# Stepwise replacements in a minibinder against the ATP synthase epsilon chain

The target is the ATP synthase epsilon chain from Bifidobacteriaceae.

Target sequence: MADSDKSVMKVDIAASDRPIWSGEATYVVVPATNGAMGILPDHEPILSLLTEGKLVVTEPSGNKHSFLVRDGFVSFDSNTVTVAVEHSSQEEYGFPEEADGSPKGKA

Starting binder: SKEEIEKEYEYYKEQIKEILEKYKKLKNNEFFKAAKKFFEKLVKYGKPDDPNAVEQLKILLRLFKVAVKLQ

Predicted complex (target, then binder):
Amino acid sequence: MADSDKSVMKVDIAASDRPIWSGEATYVVVPATNGAMGILPDHEPILSLLTEGKLVVTEPSGNKHSFLVRDGFVSFDSNTVTVAVEHSSQEEYGFPEEADGSPKGKA
Amino acid sequence: SKEEIEKEYEYYKEQIKEILEKYKKLKNNEFFKAAKKFFEKLVKYGKPDDPNAVEQLKILLRLFKVAVKLQ
């Protein structure tokens, strides 16, 4: 079967005291302890510690959501990204995102 | 209901405790140390009848299970 189109991942982001965000993504960048790490659909299983930094989710629409996190964990398995973080520094989550090249889904 | 939520909370808490005990050889692993501290915070500050606390324990248990598979 042709699968040249990009798949999507499910993303669940939760803080110690509340859920933060859930949705679909084509790309997720996490602030891993040894540097920023990008996660794409069908990646091998991942388990990593997070440090302080930006966690960025790119939706299939091309919209980006940024979350400033302090400590936490990320796992990836079965096209599902699960993030557990200590705290988002803003009361809600996210902060102004930079404009980026639009991901129009052309391969 | 709150009773069902409390039952889930205790279940996930106990599952994580079992992993921490069974895999104590990983106590010097940086991931396990950080995860254990995160677990202790969730237990200390979380409310057993809060669905958010239960969700956090579920996520943490899943992360521990992946870590065990990758060791």
């Amino acid at each position: 079967m042709a699968d040249s189109d990009k798949s999507v991942m499910k993303v669940d982001i939760a803080a110690s005291d509340r859920p933060i965000w859930s949705g679909e993504a084509t790309y997720v960048v996490v602030p891993a302890t040894n540097g920023a790490m990008g996660i794409l659909p069908d990646h091998e299983p991942i388990l990593s510690l997070l440090t302080e930094g930006k966690l960025v989710v790119t939706e299939p629409s091309g919209n980006k959501h940024s979350f400033l996190v302090r400590d936490g964990f990320v796992s990836f398995d079965s096209n599902t990204v699960t993030v557990a973080v200590e705290h988002s520094s803003q009361e809600e989550y996210g902060f102004p995102e930079e404009a980026d090249g639009s991901p129009k889904g052309k391969a | 209901s709150k009773e069902e939520i409390e039952k889930e909370y205790e279940y996930y808490k106990e599952q994580i405790k079992e992993i921490l005990e069974k895999y104590k050889k990983l106590k010097n692993n940086e991931f396990f140390k950080a995860a254990k501290k995160f677990f202790e915070k969730l237990v200390k500050y979380g409310k057993p009848d809060d669905p958010n606390a239960v969700e956090q324990l579920k996520i943490l248990l899943r992360l521990f299970k992946v870590a065990v598979k990758l060791q």

All structures and outcomes here are computed predictions that no measurement has verified.

## Step 1: L42H and V66I

Binder Leu42, in helix 2, rests against target Ser16, while Val66, in helix 3, grazes target Ile46 and Leu47. The double replacement is predicted to bind more weakly, so the starting design remains the current lead. The model cannot place the variant reliably, and neither change can be blamed alone.

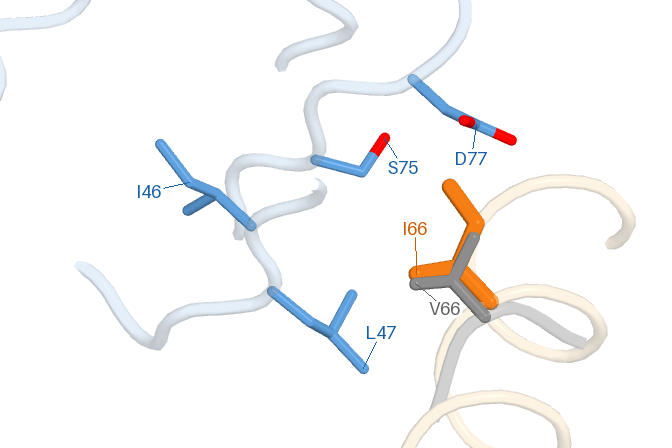
V66I near target Ile46, Leu47, Ser75 and Asp77, with the old side chain gray, the new one orange and target residues blue. Each close-up shows one of several predicted models, with close polar atoms joined by dashes; the text counts only contacts that most of the models share.

## Step 2: F38V

Phe38, in binder helix 2, spans target Ser16, Phe73, Ala84, Val85 and Glu86. With valine, computed binding goes down, and Phe38 stays. No dependable pose emerges, but valine is probably too small to cover this broad patch.

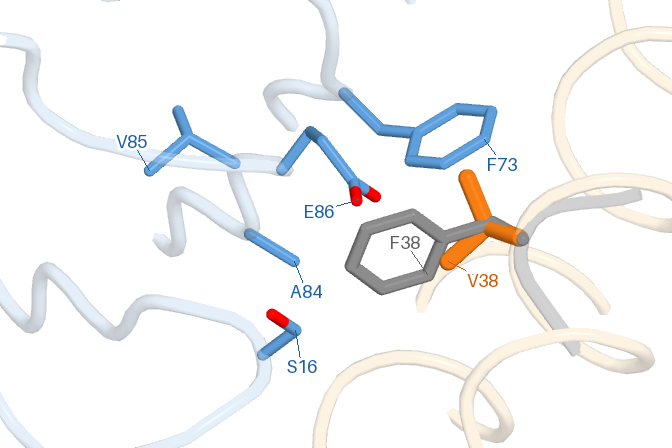
F38V laid onto the earlier design's pose, with target Ser16, Phe73, Ala84, Val85 and Glu86.

## Step 3: L60V

Leu60, in binder helix 3, touches target Phe73. Predicted binding is about the same with valine, which is not adopted. Val60 has no steady partner, and binder Phe31 and Phe38 also lose touch with Phe73, suggesting some tolerance in the packing around that ring.

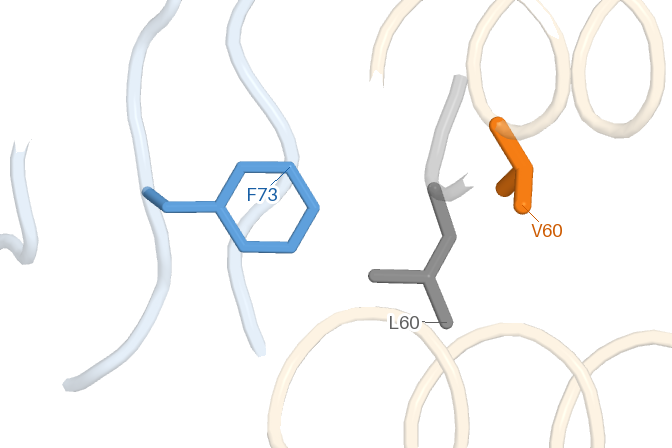
L60V beside target Phe73.

## Step 4: I59V and V66Y

In binder helix 3, Ile59 lies against target Ala14 and Thr82, and Val66 skims target Ile46 and Leu47. Together the replacements are expected to hurt, and both are dropped. The pose is too uncertain to show whether shrinking one side chain or enlarging the other is responsible.

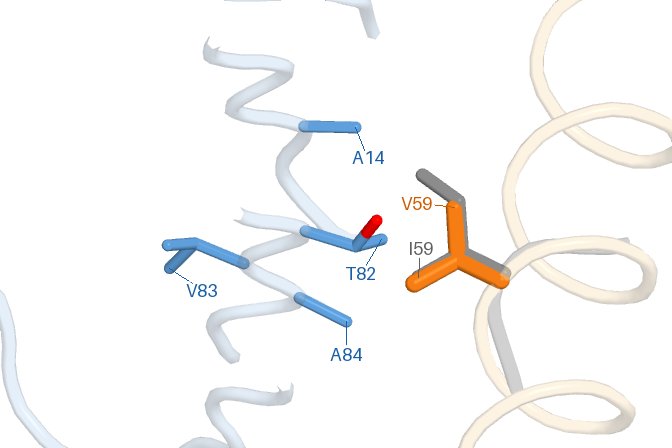
I59V laid onto the earlier design's pose, with target Ala14, Thr82, Val83 and Ala84.

## Step 5: Q56W

Gln56, in binder helix 3, contacts target Ala15 and Ser16 and hydrogen-bonds to the Ala15 backbone. Tryptophan leaves computed binding essentially unchanged, so the current lead stands. Its placement is unreliable, and contacts cannot explain the result.

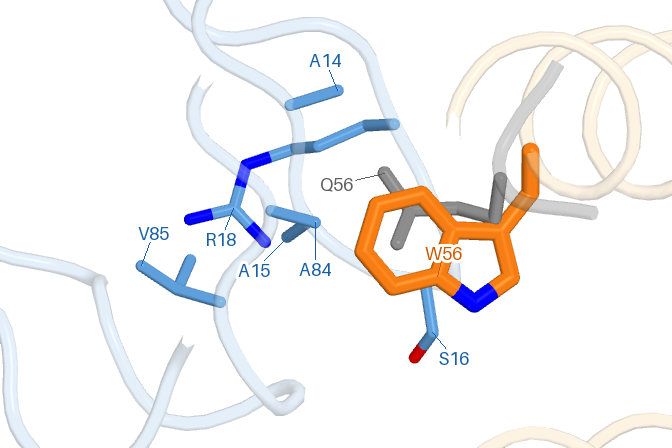
Q56W among target Ala14, Ala15, Ser16, Arg18, Ala84 and Val85.

## Step 6: E55F and Q56Y

Binder Glu55 has no stable target contact, while its neighbor Gln56 meets target Ala15 and Ser16. This variant is predicted to bind far more tightly and becomes the current lead.

Phe55 covers target Asp12, Ala14 and Pro19. Tyr56 lies across target Ala14, Ala15, Ser16 and Ala84 and hydrogen-bonds to the Val85 backbone. Meanwhile, binder Phe38 and Leu42 draw away from target Ser16, and Phe38 from Ala84. The target's small alanines probably leave room for flat rings to settle close to its strands, though this step cannot divide the credit.

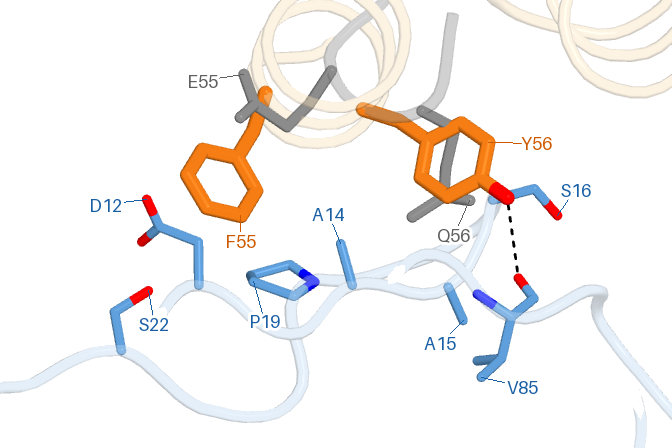
E55F and Q56Y with target Asp12, Ala14, Ala15, Ser16, Pro19 and Val85.

## Step 7: F55L

The ring of binder Phe55 sits over target Asp12, Ala14 and Pro19. Leucine is predicted to weaken binding, so phenylalanine is retained. Leu55 only brushes Ala14 and Pro19, and binder Leu63 and Lys69 lose their respective packing against target Thr82 and Asp77. Hydrophobicity alone seems insufficient here without the ring's breadth.

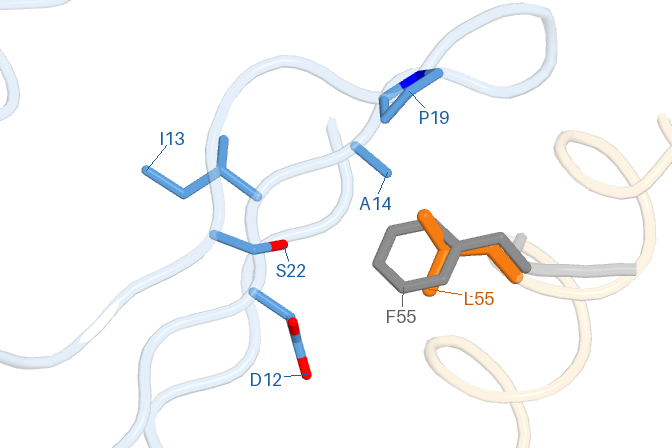
F55L near target Asp12, Ala14 and Pro19.

## Step 8: A67L

Ala67, late in binder helix 3, scarcely reaches target Leu47. Computed binding goes up with leucine, which joins the current lead. Leu67 nestles against Leu47, probably burying hydrophobic surface that a methyl group leaves exposed.

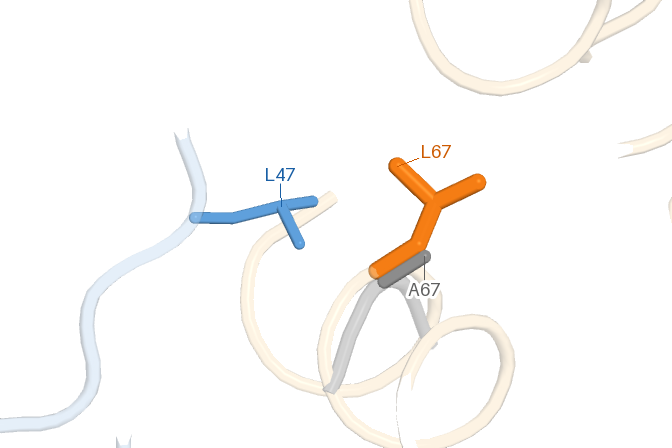
A67L beside target Leu47.

## Step 9: Y56Q

Binder Tyr56 contacts target Ala14, Ala15, Ser16 and Ala84 and bonds to the Val85 backbone. Restoring glutamine makes the design far less likely to bind, by the model, and Tyr56 stays.

Gln56 hydrogen-bonds to the backbone of target Ala15 and Ser16 and touches Arg18. Binder Phe38 and Leu42 regain Ser16, and Phe38 trades target Gly72 for Ala84, which binder Ile59 loses. This single change shows that tyrosine matters in its own right, perhaps because it bridges two target segments.

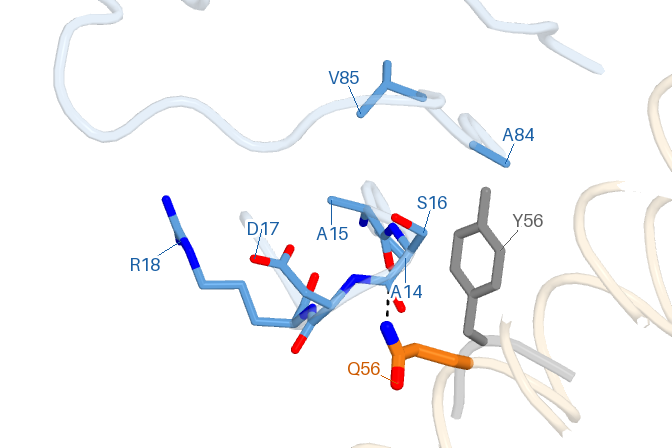
Y56Q with target Ala14, Ala15, Ser16, Arg18, Ala84 and Val85.

## Step 10: I59L and V66N

In the current lead, Ile59 meets target Asp12, Thr82 and Ala84, and Val66 meets target Ser75. The pair is predicted to weaken binding and is set aside. Leu59 keeps Asp12 and Thr82 but misses Ala84, while Asn66 hydrogen-bonds to Ser75. The lost packing or the cost of stripping water from asparagine could be responsible.

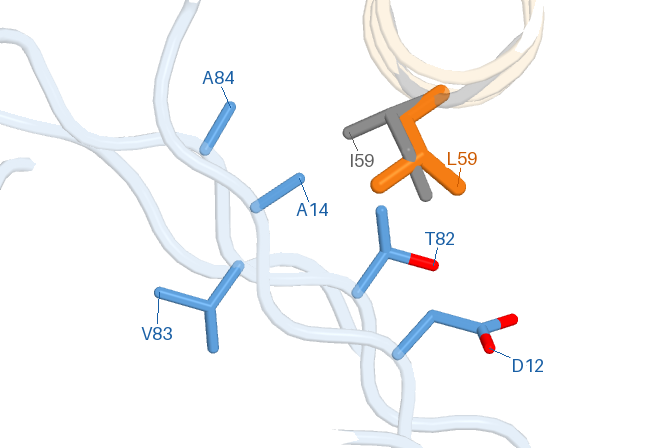
I59L among target Asp12, Ala14, Thr82 and Ala84.

## Step 11: Y56A

Binder Tyr56 links the target's Ala14–Ser16 stretch to Ala84 and Val85. The alanine variant is predicted to bind more weakly and is not kept. Ala56 makes only glancing contact with Ala15 and Ser16, and binder Ile59 again loses Ala84. Binder Phe38 leaves target Gly72 for Ala15, Ser16 and Ala84, which may partly compensate for the missing ring.

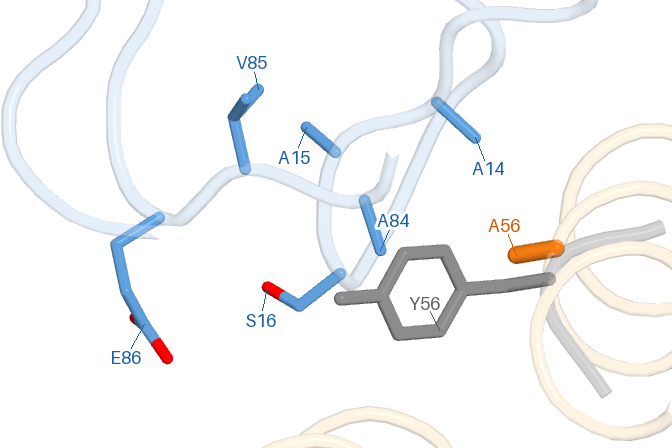
Y56A with target Ala14, Ala15, Ser16, Ala84 and Val85.

## Step 12: F55L and L67F

Binder Phe55 covers target Asp12, Ala14 and Pro19, and binder Leu67 leans on target Leu47. Computed binding goes down when both are replaced, leaving the current lead in place. Leu55 holds only Pro19, Phe67 still meets Leu47, and binder Phe31 loses target Leu49. Since F55L is unfavorable alone, it may account for the decline, and the effect of L67F is unresolved.

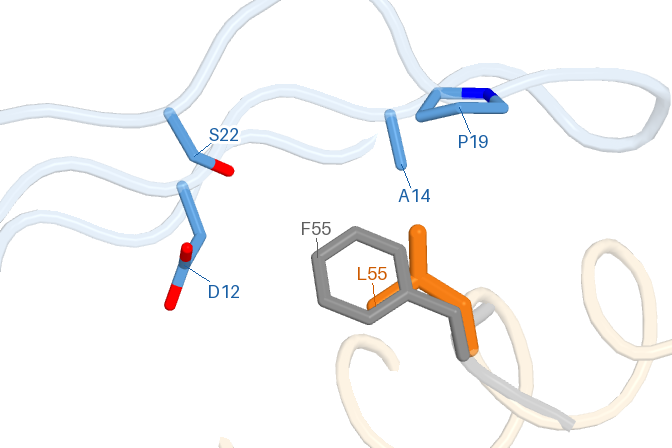
F55L with target Asp12, Ala14, Pro19 and Ser22.

## Step 13: L42V

Binder Leu42 now only skirts target Ser16. Valine is expected neither to help nor to hurt, and Leu42 remains. Val42 is just as marginal, although binder Phe38 gains target Ala84 and binder Arg62 gains target Thr80. Position 42 appears peripheral in this design.

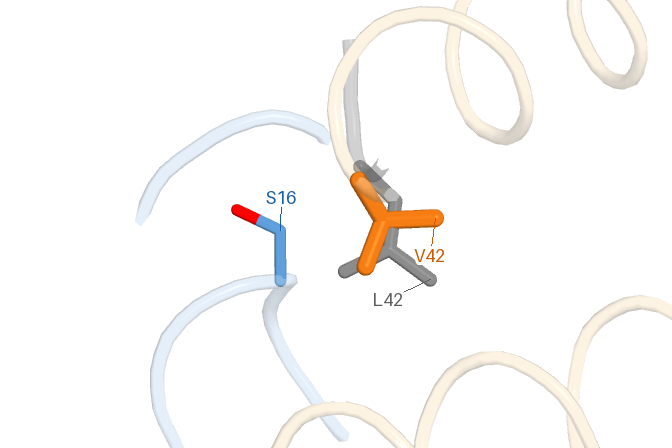
L42V beside target Ser16.

## Step 14: F31Y

Phe31, in binder helix 2, lies along target Leu47, Ser48 and Leu49. Tyrosine is predicted to strengthen binding and is carried forward. Tyr31 keeps those partners and adds target Phe73, while binder Phe38 picks up target Ala84. The hydroxyl may extend or reposition the side chain, as no hydrogen bond to the target is evident.

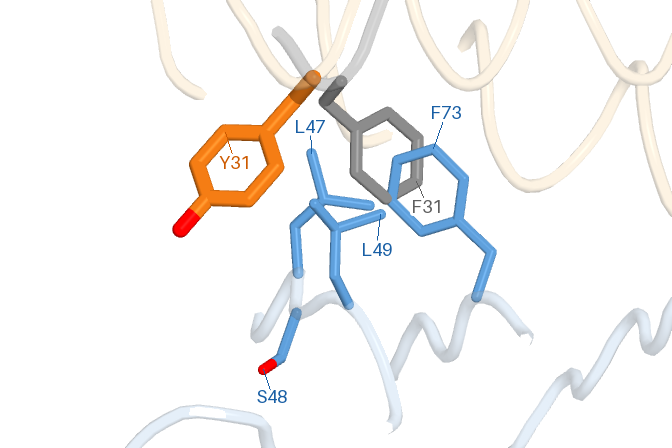
F31Y with target Leu47, Ser48, Leu49 and Phe73.

## Step 15: L63I and L70M

In binder helix 3, Leu63 contacts target Phe73, Val74, Ser75 and Thr82, and Leu70 touches target Pro45. The combination is expected to help, and both replacements enter the current lead. Ile63 retains only Phe73 and Thr82, while Met70 reaches target Leu47 as well as Pro45. Flexible methionine may suit this hydrophobic edge, or isoleucine may fit more comfortably, but the effects cannot be separated.

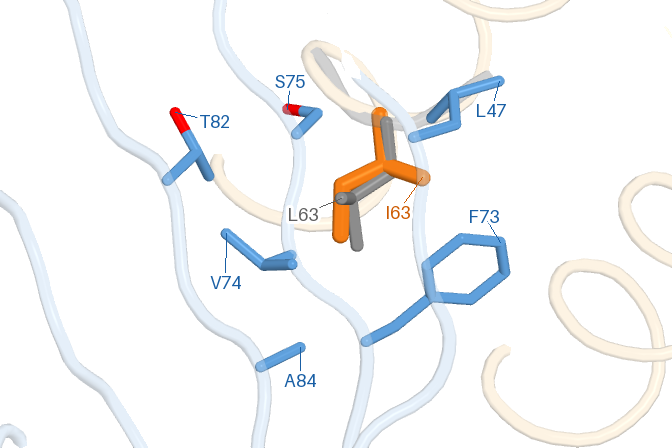
L63I near target Phe73, Val74, Ser75 and Thr82.

## Step 16: Y31F

Binder Tyr31 now rests on target Ser48, Leu49 and Phe73. Without its hydroxyl the design is less likely to bind, by the model, so tyrosine stays. Phe31 exchanges Phe73 for target Leu47, and binder Ala34 loses Leu49. New contacts from binder Phe38 to target Val85 and from binder Arg62 to target Thr80 and Thr82 apparently do not compensate. As in step 14, tyrosine seems to seat helix 2 better.

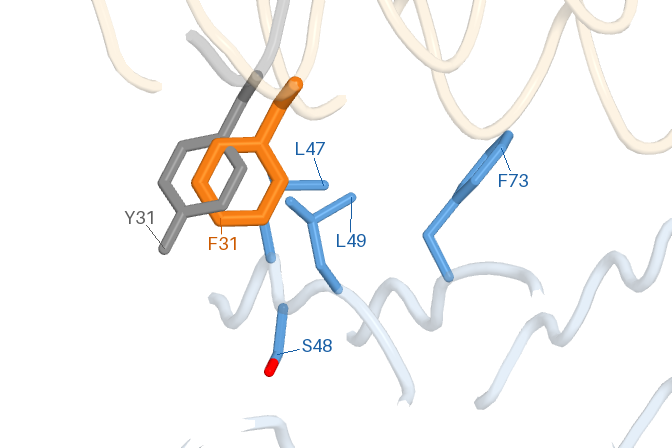
Y31F with target Leu47, Ser48, Leu49 and Phe73.

## The final design

The best design overall comes from step 15 and carries F31Y, E55F, Q56Y, L63I, A67L and L70M. It is predicted to bind far more tightly than the start, with a confidently modelled interface.

Final binder: SKEEIEKEYEYYKEQIKEILEKYKKLKNNEYFKAAKKFFEKLVKYGKPDDPNAVFYLKILLRIFKVLVKMQ

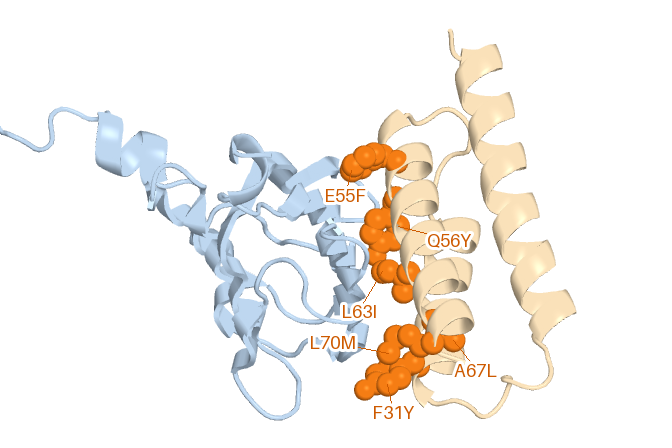
The final complex, with the target pale blue, the binder pale orange and side chains that differ from the start as orange spheres.

## What this target wants from a binder

The predictions favor aromatic rings over the target's small residues around Ala14 and Ala84: phenylalanine at binder positions 38 and 55, and above all tyrosine at 56, which combines packing with a backbone hydrogen bond. They also prefer tyrosine at 31, beside target Leu49 and Phe73, and leucine over alanine at 67, against target Leu47.

Binder Ile63 and Met70 are favored as a pair, while Ile59 and Val66 are supported only by paired replacements. Modelled salt bridges join binder Lys41, Arg62 and Lys69 to target Glu86, Asp12 and Asp77, respectively, though no step tests them.

The model disfavors valine at binder position 38, leucine at 55, and glutamine or alanine at 56. Bulk alone seems insufficient, since tryptophan at 56 brings no predicted gain over glutamine. Trimming leucine to valine at 42 or 60 makes little computed difference.